Engineer: The target is a bacterial four helix bundle protein: MRRASVSIASNIAEGDERSTNRESVRFFYIAKGSVAELMTQLELSRAVDYIKDDDFKRLLYECEIIGRMLGKLIKVRSSHYP

The starting antibody Fv, numbered sequentially along each chain, is: VH: QVQLQESGPGLVKPSETLSLTCTVSGGSIRRSIYYWGWIRQPPGKGLEWIGSILGGEFTSYNPSLKSRVTISVDTSKNQFSLKMNSMTAADTAVYYCARWALVFQSSEGLKITFAIDYWGQGTLVTVSS VL: QSALTQPPSVSGAPGQRVAISCTGSSANTRSSIVIHWYQQLPRTAPKLLIYGGSNRASGVPDRFSGSQSGTSASLVITGLQPEDEADYFCQSHDMETDTSVFGTGTKVTVL

Analyst: All structures and outcomes here are computed predictions, and none is confirmed by experiment.

Engineer: The first trial is heavy-chain F114E, in CDR-H3, where the phenylalanine rests on target Met69. What happens?

Analyst: The variant is a poorer predicted binder, with no reliable pose. A charged carboxylate probably makes a bad partner for methionine's nonpolar side chain.

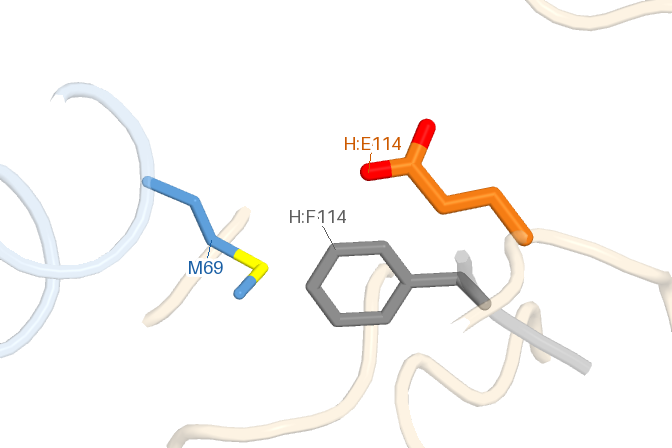
Heavy-chain F114E beside target Met69, with the old side chain gray, the new one orange and the target's residues blue. Only one of the repeated predictions is pictured each time, with dashes for its possible hydrogen bonds; a bond that most other predictions lack is treated as absent in the text.

Engineer: What about heavy-chain R31Q/G55V with light-chain R30W? Heavy-chain Arg31 has no steady contact, Gly55 grazes target Val76, and light-chain Arg30 lies against target Tyr61.

Analyst: That gives a much poorer predicted binder. Its placement is too uncertain to read contacts from, and no single substitution can be blamed.

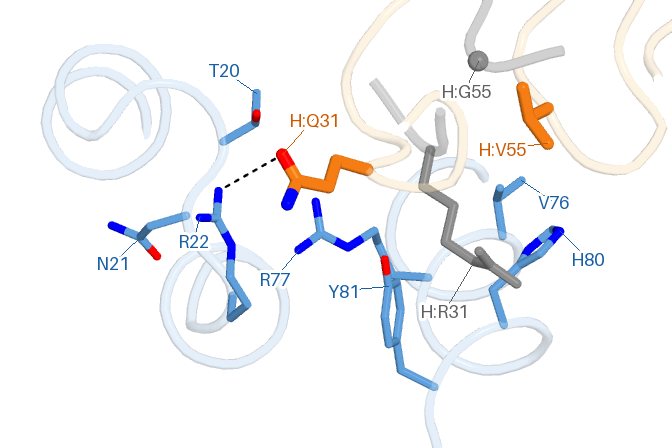
Heavy-chain R31Q/G55V near target Asn21, Val76 and Arg77.

Engineer: Next is heavy-chain F58I/I112P with light-chain E96S. Phe58 covers target Lys72, Lys75 and Val76, Ile112 meets target Ile65, Ile66 and Met69, and Glu96 hydrogen-bonds to target Tyr61.

Analyst: This too is a much poorer predicted binder, without a dependable pose. Altering the packing and the hydrogen-bonding side chain together may remove too much support.

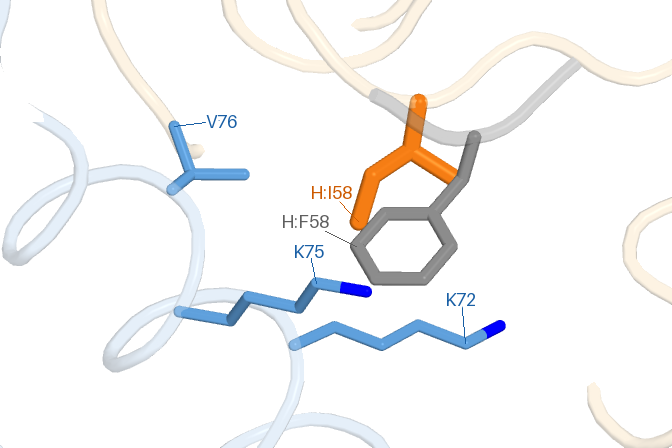
Heavy-chain F58I with target Lys72, Lys75 and Val76.

Engineer: And heavy-chain L110D? This CDR-H3 leucine sits against target Leu38, Glu62, Cys63 and Ile66.

Analyst: It is a poorer predicted binder. The aspartate instead touches and hydrogen-bonds to target Ser5, while heavy-chain Arg31 reaches target Asn21, Arg77 and Ser79. Those gains apparently cannot repay the lost hydrophobic packing, so the starting design remains the current lead.

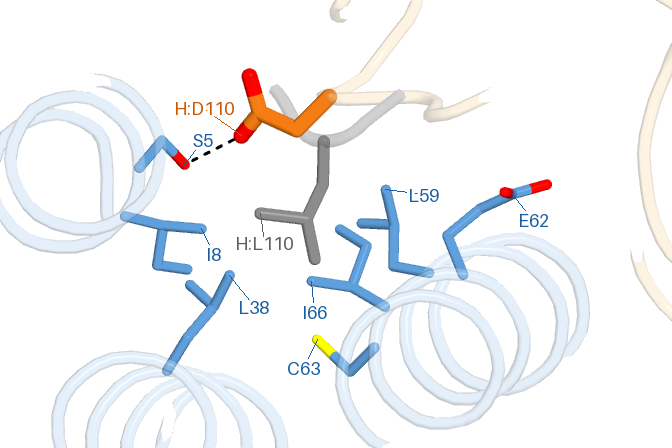
Heavy-chain L110D among target Ser5, Leu38, Glu62, Cys63 and Ile66.

Engineer: Take heavy-chain I33T/S106M with light-chain R30Y. Ile33, in CDR-H1, touches target Asp16 and Leu73, Ser106 has no steady partner, and light-chain Arg30 leans on target Tyr61.

Analyst: The result is a better predicted binder and becomes the current lead. Thr33 keeps the packing and adds a hydrogen bond to target Asp16, Met106 brushes target Ser5 and Ala9, and Tyr30 spans target Lys57 and Tyr61. Heavy-chain Phe104 also gains target Ile12, though Leu110 leaves target Leu38. Threonine plausibly suits a spot that is part acidic and part oily, but the credit belongs to the set.

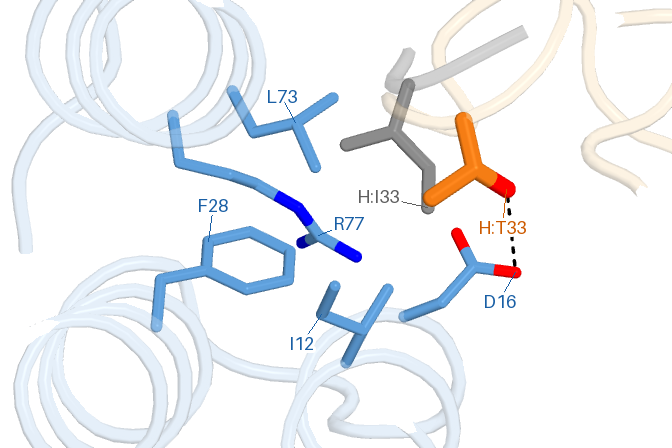
Heavy-chain I33T with target Asp16 and Leu73.

Engineer: How does heavy-chain S32K fare? The serine now nestles against target Val76 and Arg77.

Analyst: It makes a much poorer predicted binder, and no pose can be trusted. A long, positive side chain may be crowded here and repelled by target Arg77.

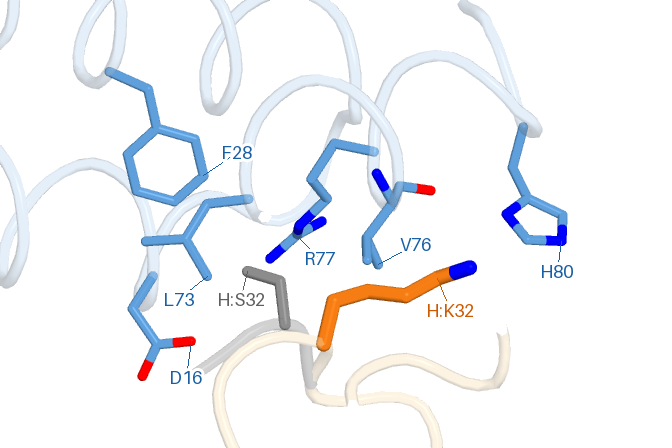
Heavy-chain S32K, laid onto the earlier design's pose, near target Phe28, Val76 and Arg77.

Engineer: Consider heavy-chain T33K/Y34K/F58D with light-chain Y30W. Thr33 bonds to target Asp16 and touches Leu73, and Tyr34 skims that same aspartate. Phe58 covers target Lys72, Lys75 and Val76, while Tyr30 contacts target Lys57 and Tyr61.

Analyst: The combination is a much poorer predicted binder, with no settled placement. The new charges look complementary to the target, but perhaps cannot replace close packing. Their separate effects are unknown.

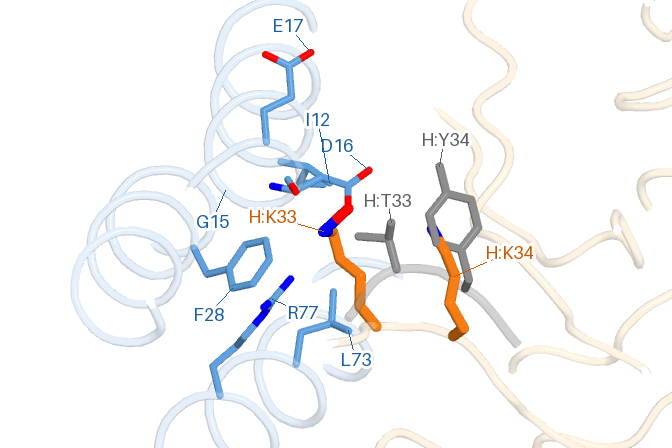
Heavy-chain T33K/Y34K near target Asp16, Glu17 and Leu73.

Engineer: What does heavy-chain S32P do to the serine beside target Val76 and Arg77?

Analyst: This one is a better predicted binder and takes over as the current lead. Proline retains those neighbors and adds target Asp16 and Phe28, while heavy-chain Arg31 settles against target Asp16. The compact ring probably fills the space and steadies CDR-H1.

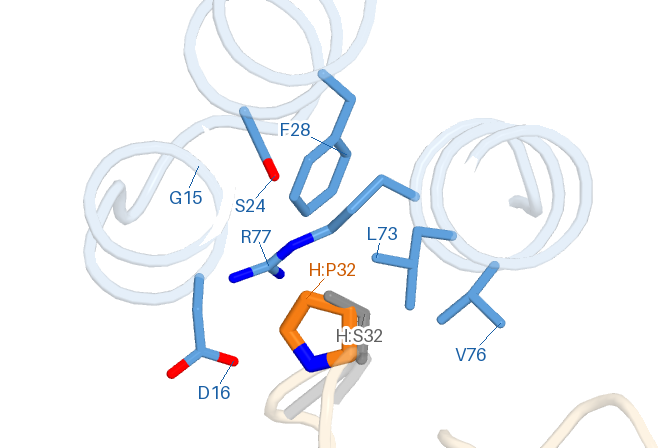
Heavy-chain S32P with target Asp16, Phe28, Val76 and Arg77.

Engineer: Then comes heavy-chain I112P/T113S with light-chain E96D. Ile112 touches target Ile66 and Met69, and Thr113 has no steady contact. Glu96, in CDR-L3, hydrogen-bonds to target Tyr61, lies against it and Ile65, and forms a salt bridge with target Arg68.

Analyst: Together they yield a poorer predicted binder. Pro112 keeps its partners, Ser113 stays unengaged, and Asp96 keeps the polar bonds but sheds the packing. Heavy-chain Phe114 loses target Met69 as heavy-chain Leu102 and light-chain Met95 pick it up. CDR-H3 may fit less well, though the cause is not isolated.

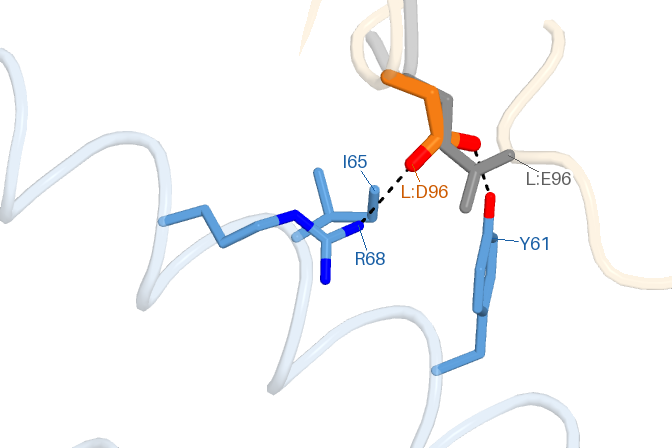
Light-chain E96D with target Tyr61, Ile65 and Arg68.

Engineer: What of heavy-chain Y34T/F114E with light-chain Y30F? Tyr34 grazes target Asp16, Phe114 rests on target Met69, and Tyr30 meets target Lys57 and Tyr61.

Analyst: A poorer predicted binder results. Thr34 and Phe30 have no steady contact, Glu114 only brushes target Met69, and light-chain Glu96 loses its salt bridge to target Arg68. F114E is unfavorable alone, so it likely contributes.

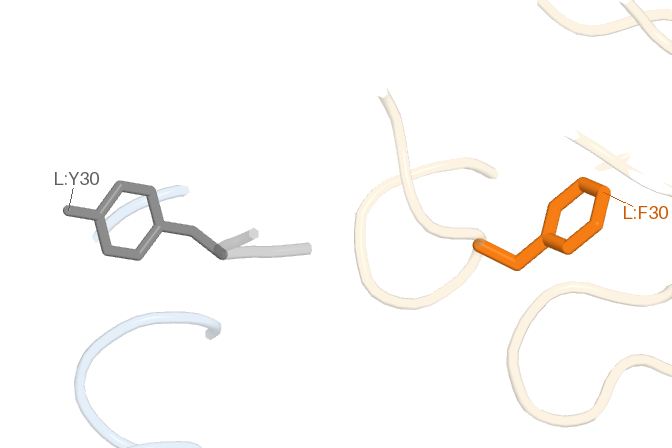
Light-chain Y30F, with the old binder laid onto the new pose and no target residue close enough to draw.

Engineer: Now heavy-chain L102Y/I112L with light-chain Y30F/S31N. Leu102 skims target Ile12, and Ile112 contacts target Ile66 and Met69. Tyr30 lies on target Lys57 and Tyr61, while Ser31 touches target Tyr61 and hydrogen-bonds to target Glu62.

Analyst: This is a much poorer predicted binder, and the pose shifts. Tyr102 reaches target Ala9, Ser10, Asn11 and Phe28, and Leu112 adds target Leu70 and Leu73. However, both light-chain positions disengage, and heavy-chain Arg31 and Pro32 lose target Asp16. The new contacts seem to cost more valuable ones.

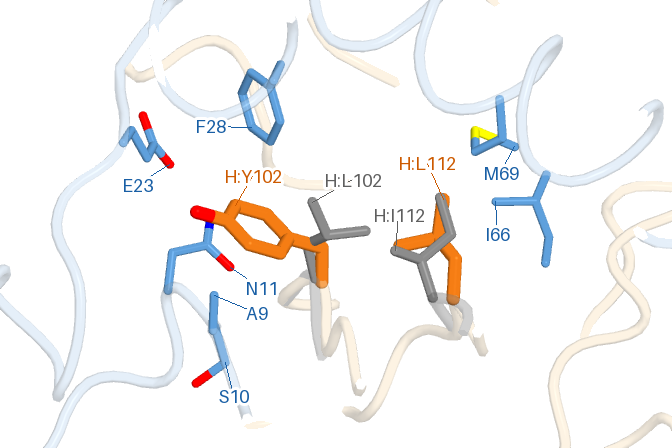
Heavy-chain L102Y/I112L, with the old binder laid onto the new pose, near target Asn11, Phe28, Ile66 and Met69.

Engineer: And heavy-chain K111R, where the lysine lies against target Glu62 and forms a salt bridge with it?

Analyst: It is a comparable predicted binder, so the current lead stands. Arginine still touches the glutamate but lacks the salt bridge, suggesting that this bond matters little.

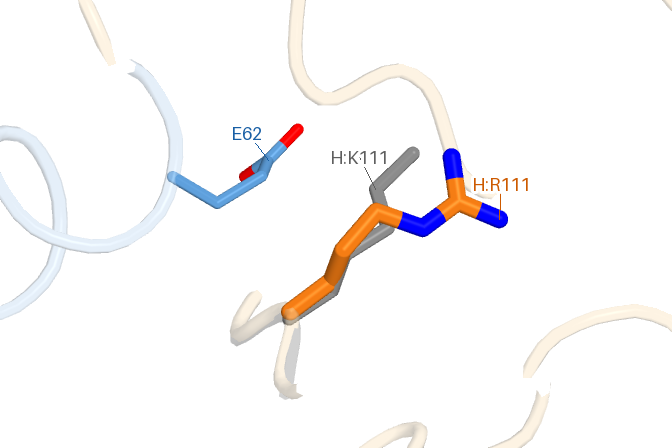
Heavy-chain K111R beside target Glu62.

Engineer: How about heavy-chain E57K/E108G with light-chain T29I/E96D? Glu57 touches target Val76, the backbone of Glu108 hydrogen-bonds to target Arg58, and Thr29 has no steady partner. Glu96 engages target Tyr61, Ile65 and Arg68.

Analyst: That set is a better predicted binder and is carried forward as the current lead. Heavy-chain Lys57 and Gly108 preserve the old contacts, Ile29 remains unengaged, and Asp96 holds target Tyr61 and Arg68 but not Ile65. Heavy-chain Met106 settles on target Ser5, while heavy-chain Arg30 comes near the like charge of target Arg77. These small changes do not clearly explain the gain.

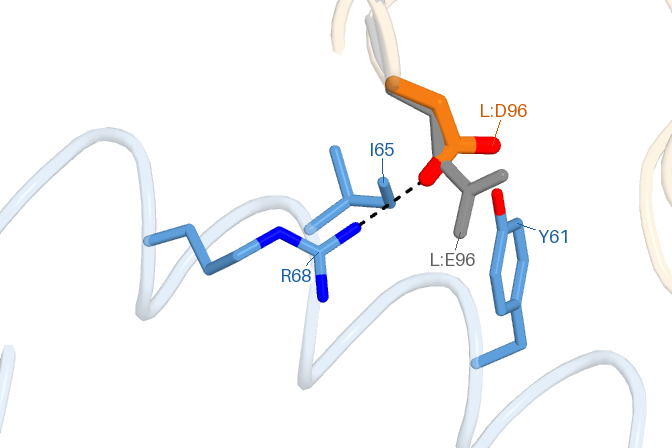
Light-chain E96D with target Tyr61, Ile65 and Arg68.

Engineer: What does heavy-chain I112P do alone? The isoleucine sits on target Ile65, Ile66 and Met69.

Analyst: Alone, it gives a poorer predicted binder. Proline touches the same residues, but its neighbors rearrange: heavy-chain Phe114 loses target Met69, Met106 leaves target Ser5, and Lys111 loses its salt bridge, despite some new contacts elsewhere. Proline's constrained backbone probably distorts CDR-H3.

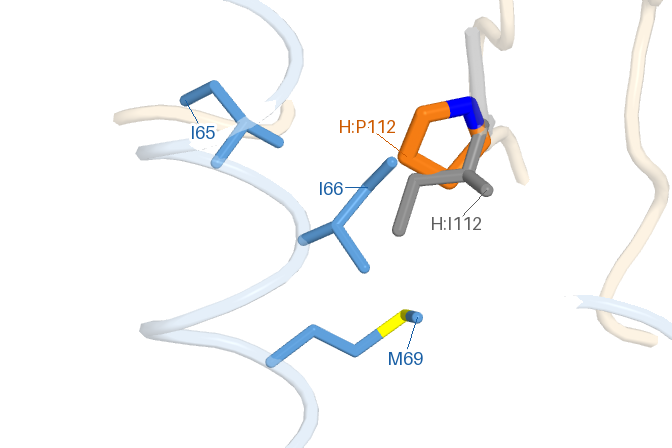
Heavy-chain I112P with target Ile65, Ile66 and Met69.

Engineer: Next is heavy-chain F104Y, a CDR-H3 ring lying on target Ala9 and Ile12.

Analyst: The variant is neither a better nor a poorer predicted binder, and it is not kept. Tyrosine retains target Ala9 but loses Ile12, and its hydroxyl appears to bring no benefit.

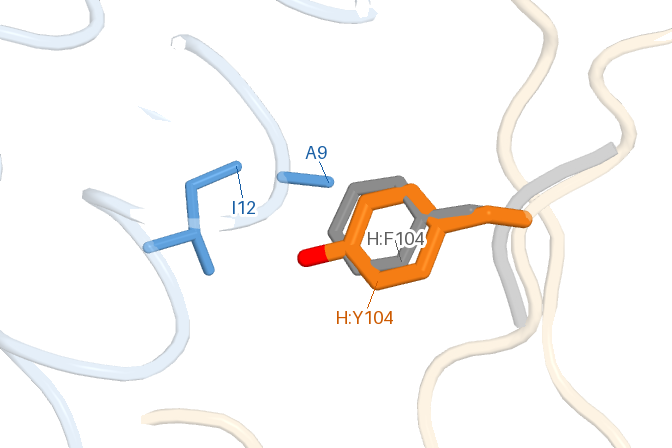
Heavy-chain F104Y with target Ala9 and Ile12.

Engineer: Take heavy-chain R31I/L54I/G55T/L110S. Arg31 forms salt bridges with target Asp16 and Glu17, Leu54 touches target Lys72, and Gly55 grazes target Val76. Leu110 now contacts target Ser5, Ile8 and Ile66.

Analyst: It comes out a much poorer predicted binder, with no credible pose. Removing both the charge pairing and the leucine's packing is a plausible cause, though the effects cannot be separated.

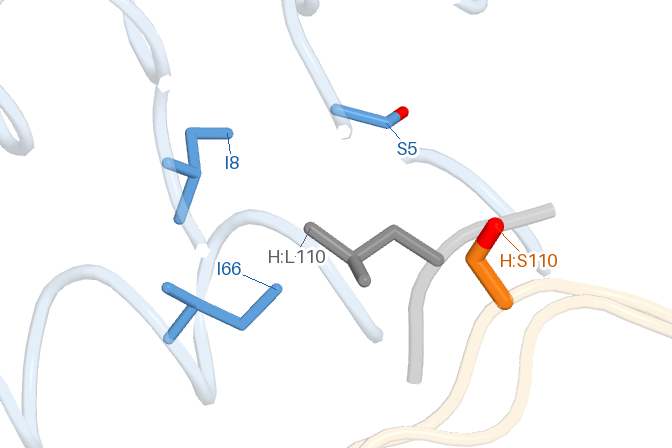
Heavy-chain L110S, laid onto the earlier design's pose, with target Ser5, Ile8 and Ile66.

Engineer: And heavy-chain R31Y alone, replacing the arginine paired with target Asp16 and Glu17?

Analyst: That single substitution makes a much poorer predicted binder. Tyrosine still touches target Asp16, but the salt bridges vanish, as does the one between heavy-chain Lys111 and target Glu62. This acidic patch probably needs a positive partner.

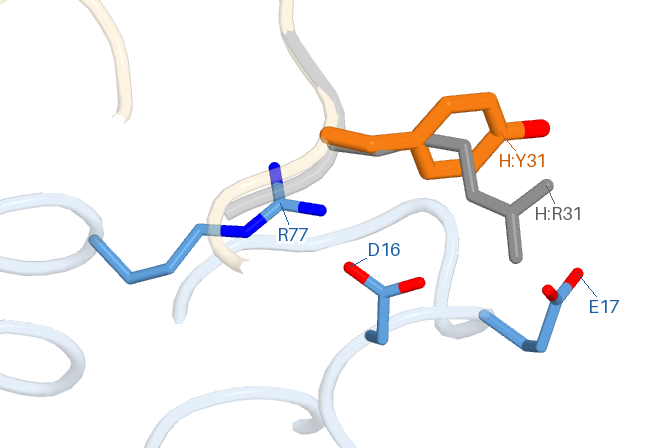
Heavy-chain R31Y near target Asp16, Glu17 and Arg77.

Engineer: What about heavy-chain P32V? The proline fits among target Asp16, Phe28, Val76 and Arg77.

Analyst: Valine gives a poorer predicted binder. It keeps target Phe28, Val76 and Arg77, adds Leu73, and trades packing on Asp16 for a backbone hydrogen bond. With so much contact retained, proline's advantage may lie in shaping the loop.

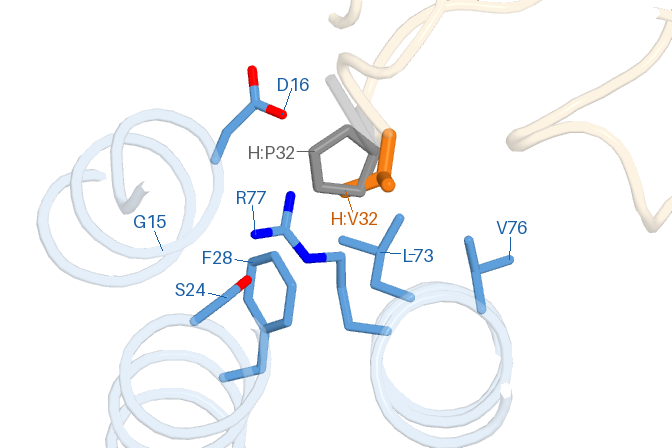
Heavy-chain P32V with target Asp16, Phe28, Leu73, Val76 and Arg77.

Engineer: Which design is best overall?

Analyst: The current lead, carrying heavy-chain S32P/I33T/E57K/S106M/E108G and light-chain T29I/R30Y/E96D. It is a much better predicted binder than the start, with a confidently modelled interface. Its sequence is: VH: QVQLQESGPGLVKPSETLSLTCTVSGGSIRRPTYYWGWIRQPPGKGLEWIGSILGGKFTSYNPSLKSRVTISVDTSKNQFSLKMNSMTAADTAVYYCARWALVFQMSGGLKITFAIDYWGQGTLVTVSS VL: QSALTQPPSVSGAPGQRVAISCTGSSANIYSSIVIHWYQQLPRTAPKLLIYGGSNRASGVPDRFSGSQSGTSASLVITGLQPEDEADYFCQSHDMDTDTSVFGTGTKVTVL

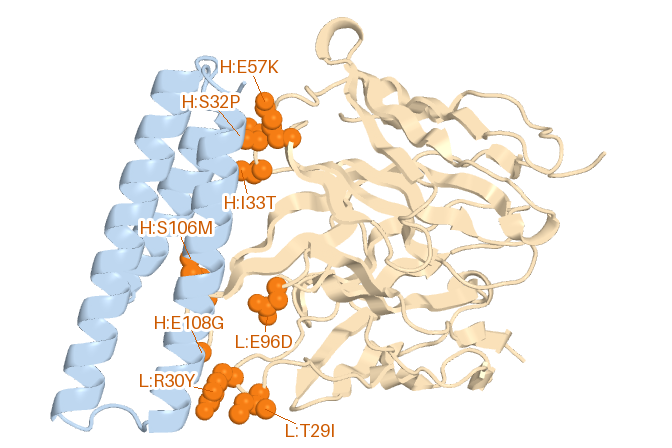
The final complex, with the target pale blue, the binder pale orange and side chains that differ from the start as orange spheres.

Engineer: What does this target want from a binder?

Analyst: In CDR-H1, the predictions favor arginine at heavy-chain 31 for target Asp16 and Glu17, and proline at 32 against target Phe28, Val76 and Arg77. In CDR-H3, they favor hydrophobic Leu110, Ile112 and Phe114 over target Ile8, Ile65, Ile66 and Met69. Heavy-chain 104 accepts phenylalanine or tyrosine, and 111 accepts lysine or arginine.

Other preferences rest only on combined substitutions: heavy-chain Thr33 bonding to target Asp16, heavy-chain Phe58 covering target Lys72, Lys75 and Val76, light-chain Tyr30 and Ser31 around target Tyr61, and an acidic light-chain 96 facing target Arg68.

The predictions argue against acidic side chains at heavy-chain 110 or 114, lysine at 32, proline at 112, and giving up the positive charge at 31.